Mutations in a minibinder designed against a BolA family transcriptional regulator

The target is a bacterial BolA family transcriptional regulator.

Target sequence: MSPLEIQERIEASIVGAQAQVRDYTGTGDHFEVSVVATAFEGKTPVERHQMVYEALGADVDGRTIHALSLSTKTPEQAGQSH

Starting binder sequence: SRKRAIIDETKQFLENNAPAFVEDFDNLADEVLEDLGGGEPDDEAEVAELQAQLSQFATWAAAQ

Predicted starting complex, target first:
Amino acid sequence: MSPLEIQERIEASIVGAQAQVRDYTGTGDHFEVSVVATAFEGKTPVERHQMVYEALGADVDGRTIHALSLSTKTPEQAGQSH
Amino acid sequence: SRKRAIIDETKQFLENNAPAFVEDFDNLADEVLEDLGGGEPDDEAEVAELQAQLSQFATWAAAQ
Repeated sequence: MSPLEIQERIEASIVGAQAQVRDYTGTGDHFEVSVVATAFEGKTPVERHQMVYEALGADVDGRTIHALSLSTKTPEQAGQSH
Repeated sequence: SRKRAIIDETKQFLENNAPAFVEDFDNLADEVLEDLGGGEPDDEAEVAELQAQLSQFATWAAAQ
């Protein structure tokens, strides 16, 4: 998968989400993903991570996406928007 | 510390049962600790909350 495909899937599934995705190994199966979303407000970190994994679905199976490193923040935590 | 012991034990469980989630777990654990305020390692309420969140994640991950 590509960083753009991952970004598009996250942003389509989580309302108000902005995702930045990086293939940090260059191998197309290890991704660093940063997500800022208003939908994360009032959620625990576990719930926020689960929301991202659910948005990506079966592709997080240790093959298509071998590894993810997630950062999940509300806009307030990210300091980006009001 | 008790918080560190919980994190290490949960990571070992994930390594054995849901290895696809192991790399993310360090970031997740850091986010949970930050939400708890990162204060005292022995605060019983924080230890219980950490245990509850990480156990929920590990159980969910093993079912994927």

All structures and binding effects described here are computed estimates that await experimental testing.

The first variant changes D to N at position 24, in binder helix 2, and comes out ahead of the starting design in the prediction. Both side chains hydrogen-bond to target H49, Y53 and the L70 backbone. The amide may fit better because it is neutral and can donate as well as accept hydrogen bonds. This becomes the best design so far.

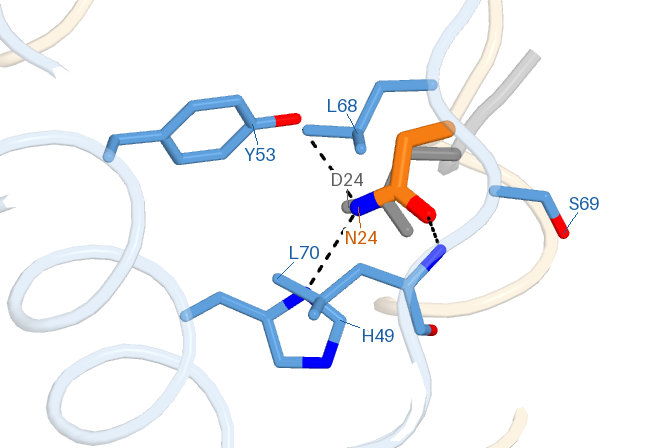
D to N at position 24 near target H49, Y53 and L70, with the old side chain gray, the new one orange and target residues blue. In every panel, a dashed line is a polar contact in that particular model; the discussion ignores those that don't recur across predictions.

Changing N to I at position 24 puts the variant far behind the best design so far. Isoleucine rests against target Y53 and L68 but cannot make asparagine's hydrogen bonds, suggesting that nonpolar contact is a poor substitute here.

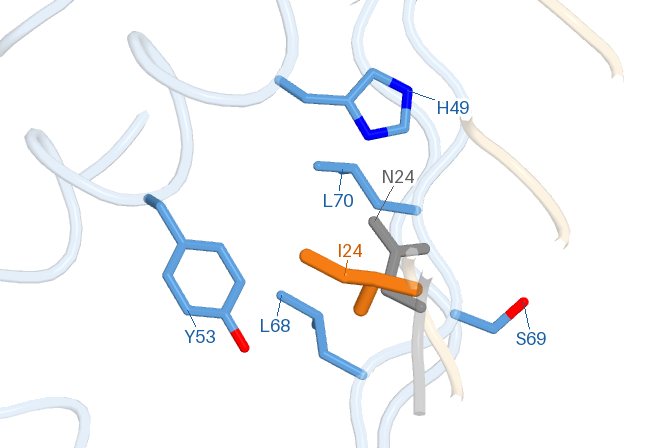
N to I at position 24, with target H49, Y53, L68 and L70.

With N to G at position 27, in helix 2, the prediction falls behind. The hydrogen bond to target S69 disappears, and glycine makes no lasting contact. Its flexibility may also destabilize the helix.

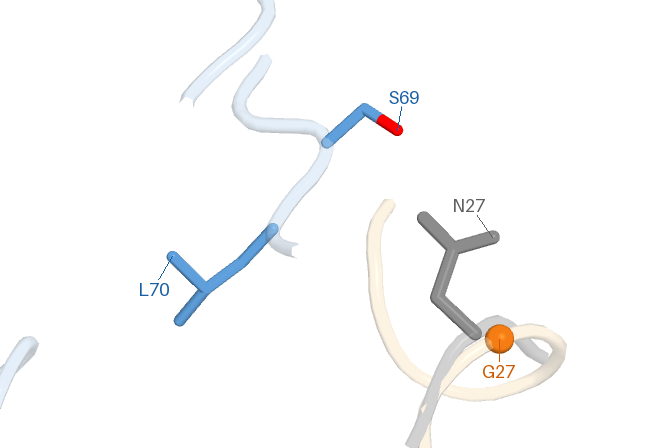
N to G at position 27, beside target S69 and L70.

The mutation E to M at position 31, also in helix 2, comes out behind. Glutamate forms a salt bridge with target R48 and hydrogen bonds to H49 and T72, including the T72 backbone. Methionine preserves only the packing against target P45 and H49, so the missing polar interactions probably account for the setback.

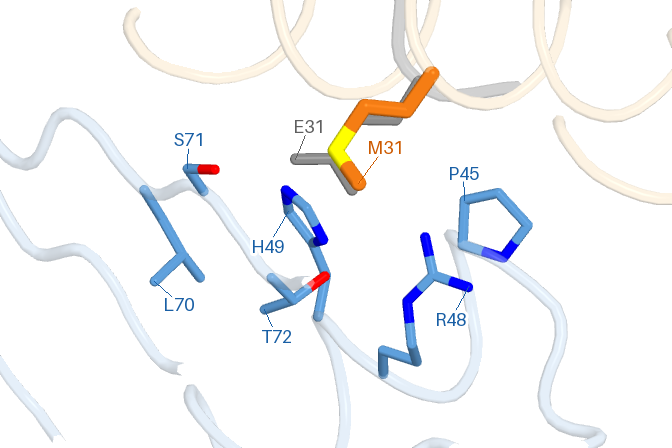
E to M at position 31, with target P45, R48, H49 and T72.

A variant combining F to I at position 21, in helix 2, with W to H at position 60, in helix 3, lands far behind. Binder I21 still meets target Y53. However, binder W60 lies against target Q50 and Y53, whereas histidine only grazes Q50 and E54. Reduced aromatic surface is a plausible cause, though neither mutation is tested alone.

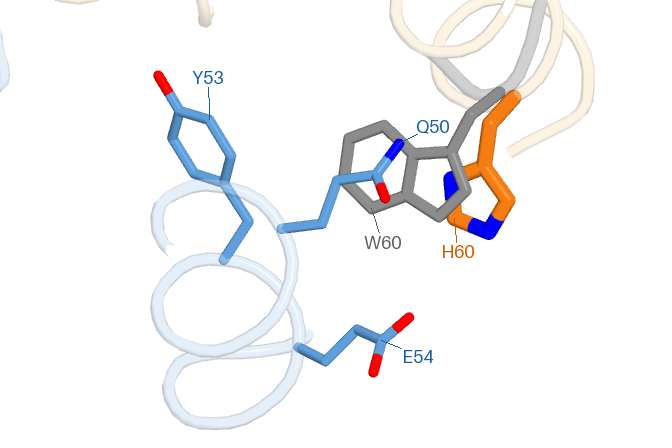
W to H at position 60, near target Q50, Y53 and E54.

Changing F to Y at position 21 moves the prediction ahead. Tyrosine keeps the ring against target Y53 and also reaches V60 in this model, which may extend the packed surface. Binder Y21 joins N24 in the best design so far.

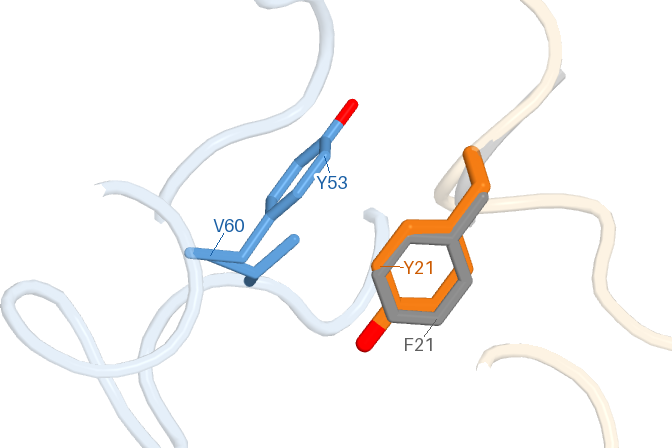
F to Y at position 21, with target Y53 and V60.

On this background, E to M at position 31 again comes out behind. The bonds to target R48, H49 and T72 are lost, and new contacts from binder A20 to target V60 and binder W60 to target E54 apparently do not compensate.

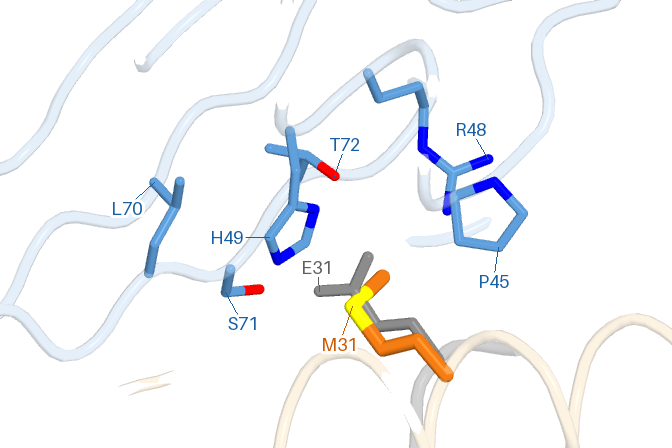
E to M at position 31, among target P45, R48, H49 and T72.

For E to R at position 31, the prediction is far behind. Arginine replaces glutamate's polar network with a glancing contact on target P45, and binder N27 loses its hydrogen bond to target S69. Repulsion from target R48 could explain why this costs more than neutral methionine.

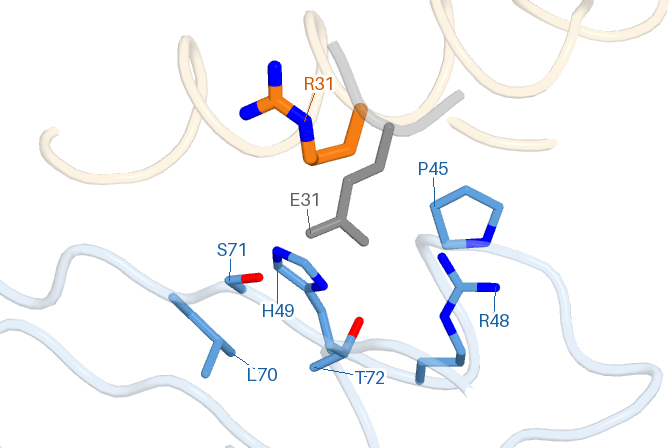
E to R at position 31, near target P45, R48 and T72.

The variant with E to Y at position 31 also trails by a wide margin. Tyrosine contacts target H49 and S71 and retains a bond to the T72 backbone, but the salt bridge is gone. Binder N24 also loses its bonds to target H49, Y53 and L70, suggesting that the bulky ring shifts how the helix sits.

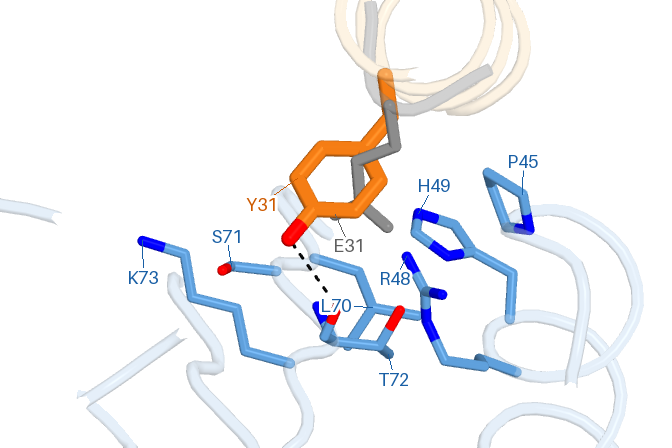
E to Y at position 31, with target R48, H49, S71 and T72.

Together, N to T at position 24 and L to Y at position 28, both in helix 2, come out far behind. Beforehand, binder N24 supplies hydrogen bonds and L28 nestles against target P45, V46 and H49. The variant cannot be placed reliably on the target, so its contacts offer no explanation and neither mutation can be singled out.

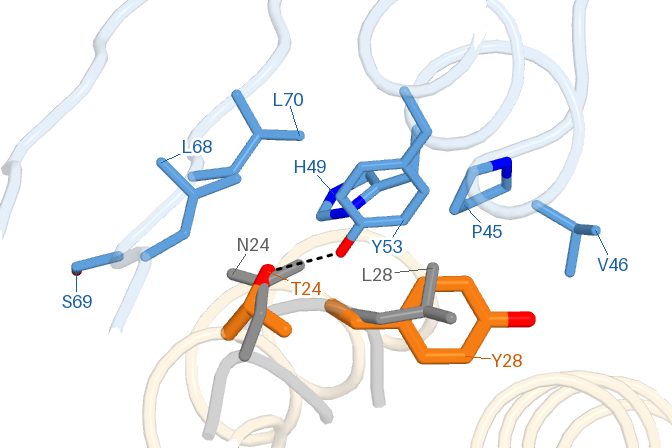
N to T at position 24 and L to Y at position 28, with target P45, V46, H49, Y53 and L70.

Mutating Y to S at position 21 leaves the design behind in the prediction. Serine only brushes target Y53 and no longer reaches V60, consistent with a preference for a large ring here.

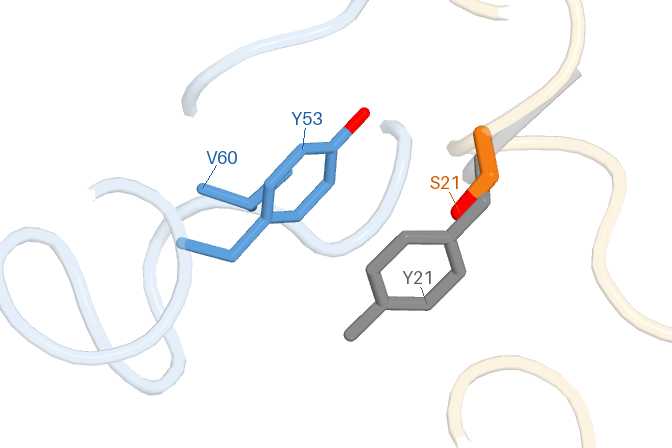
Y to S at position 21, beside target Y53 and V60.

With E to K at position 31, the variant falls far behind. Lysine keeps only the contact with target P45, while binder N24 and N27 lose their bonds to target Y53 and S69, respectively. As with arginine, positive charge seems poorly suited to the neighborhood of target R48.

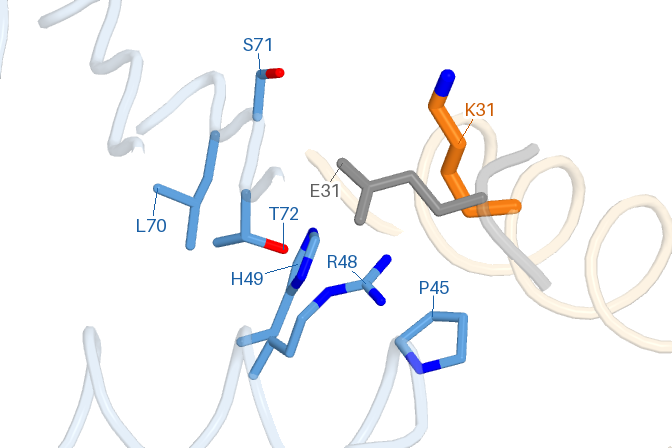
E to K at position 31, with target P45, R48, H49 and T72.

The mutation A to V at position 20, in helix 2, comes out ahead. Alanine touches target D61, whereas valine meets V60 and G62 in the same loop, probably covering it more fully with its larger nonpolar side chain. Binder E23 also regains a hydrogen bond to target Y24 that the starting design has. Binder V20 is carried forward.

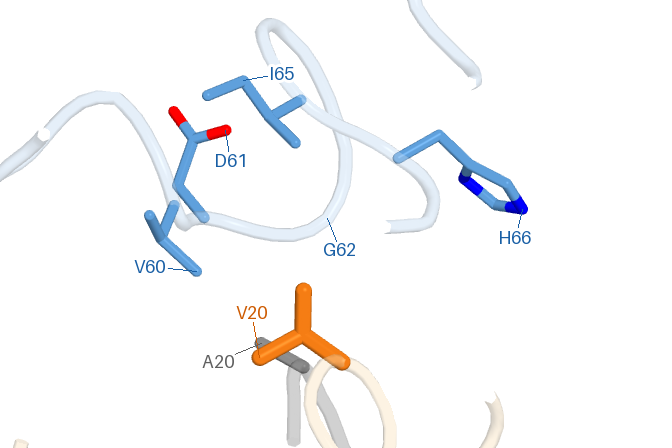
A to V at position 20, near target V60, D61 and G62.

Pairing N to H at position 27 with D to N at position 35, both in helix 2, puts the prediction far behind. Binder H27 keeps the hydrogen bond to target S69 and adds packing there, and binder N35 touches target P45 as aspartate does. These contacts do not explain the decline, and the two effects cannot be separated.

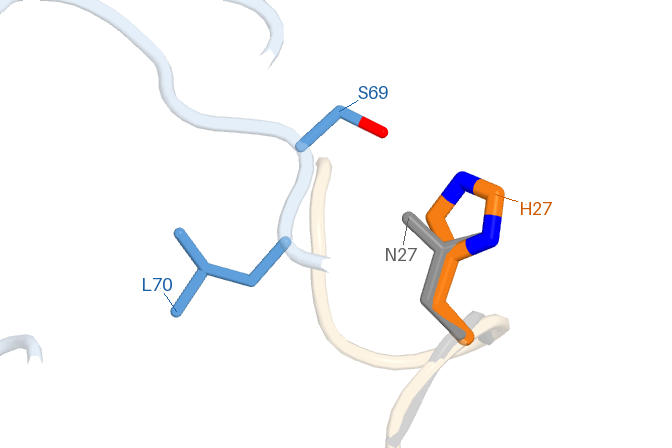
N to H at position 27, with target S69 and L70.

A variant with E to Q at position 23 and L to M at position 28, both in helix 2, comes out ahead. Glutamine preserves the bond to target Y24 and the contact with A67, while methionine stays against target V46 and H49 but leaves P45. Elsewhere, binder D35 gains a salt bridge with target R48, and binder E31 and Q53 gain contacts with target T72 and V46, respectively. The benefit may come from this resettling, though neither mutation can be credited alone. Both enter the best design so far.

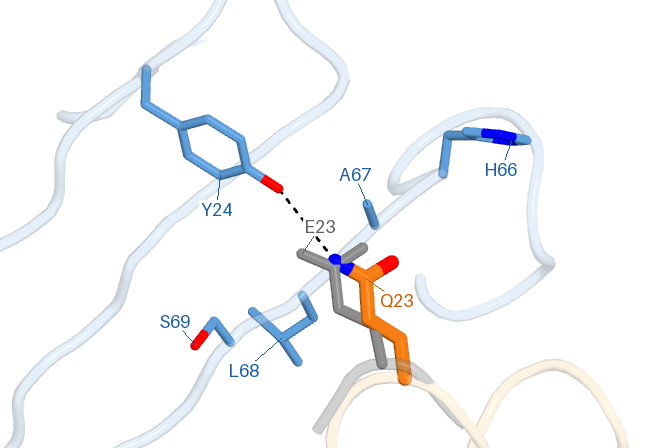
E to Q at position 23, beside target Y24 and A67.

Applied to this design, E to R at position 31 again ends up far behind. Only arginine's contact with target P45 remains, and target R48 loses its salt bridges to binder positions 31 and 35, in keeping with unfavorable charge.

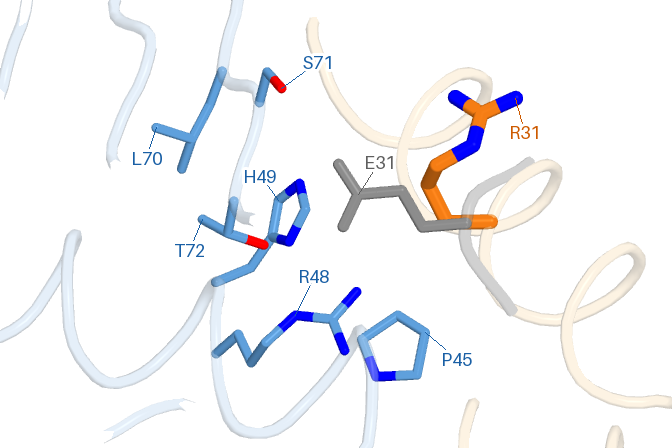
E to R at position 31, among target P45, R48, H49 and T72.

Combining V to I at position 32, in helix 2, with W to Y at position 60 sets the prediction behind. Binder I32 touches target P45 just as valine does. Binder Y60 keeps the packing against target Q50 and Y53 but contacts E54 without tryptophan's hydrogen bond. That loss may matter, although either mutation could be responsible.

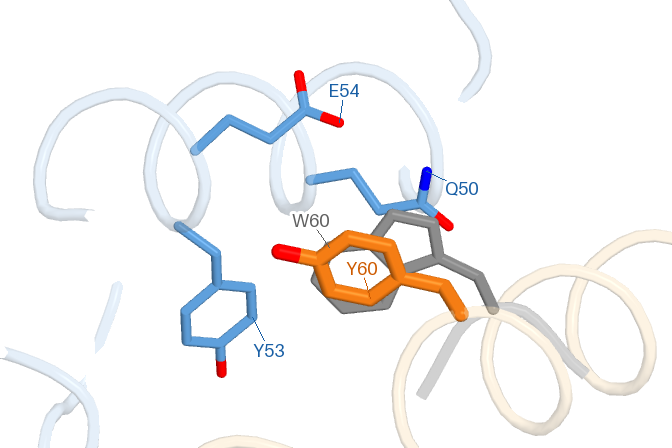
W to Y at position 60, with target Q50, Y53 and E54.

Changing F to Y at position 57, in helix 3, leaves the variant far behind. The ring still meets target V46 and Q50 but loses Y53, and binder Q53 parts from target V46. The added hydroxyl may be hard to accommodate in this packed patch.

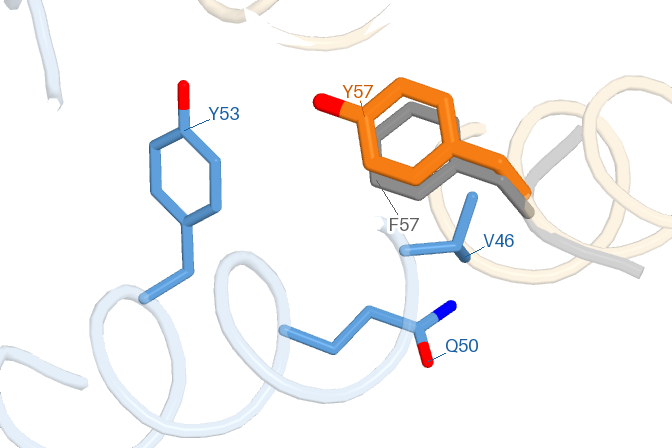
F to Y at position 57, near target V46, Q50 and Y53.

The best design overall comes out far ahead of the start in the prediction, with a confidently modelled interface. It carries A to V at position 20, F to Y at position 21, E to Q at position 23, D to N at position 24 and L to M at position 28.

Final binder sequence: SRKRAIIDETKQFLENNAPVYVQNFDNMADEVLEDLGGGEPDDEAEVAELQAQLSQFATWAAAQ

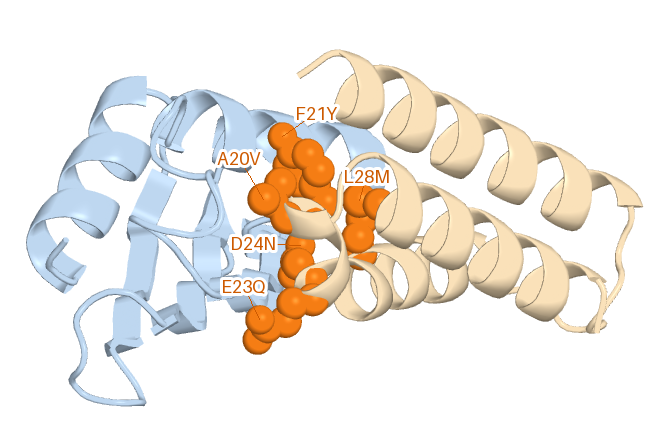
The final complex, with the target pale blue, the binder pale orange and side chains that differ from the start as orange spheres.

Against this target, the predictions favor a row of polar side chains along binder helix 2. Position 31 prefers glutamate, which engages target R48, H49 and T72. Position 24 prefers a neutral amide that bonds to target H49, Y53 and the L70 backbone. Binder N27 bonds to target S69, and binder D35 offers further negative charge to target R48.

Around this row, the predictions favor packing. Binder Y21, F57 and W60 gather aromatic rings around target Y53, and binder V20 meets the target loop around D61. Binder Q23 and M28 are supported only as a pair. The changes to avoid are removal or reversal of the charge at position 31, isoleucine at 24, glycine at 27 and serine at 21. An added ring hydroxyl depends on its surroundings, being favored at position 21 and strongly disfavored at position 57.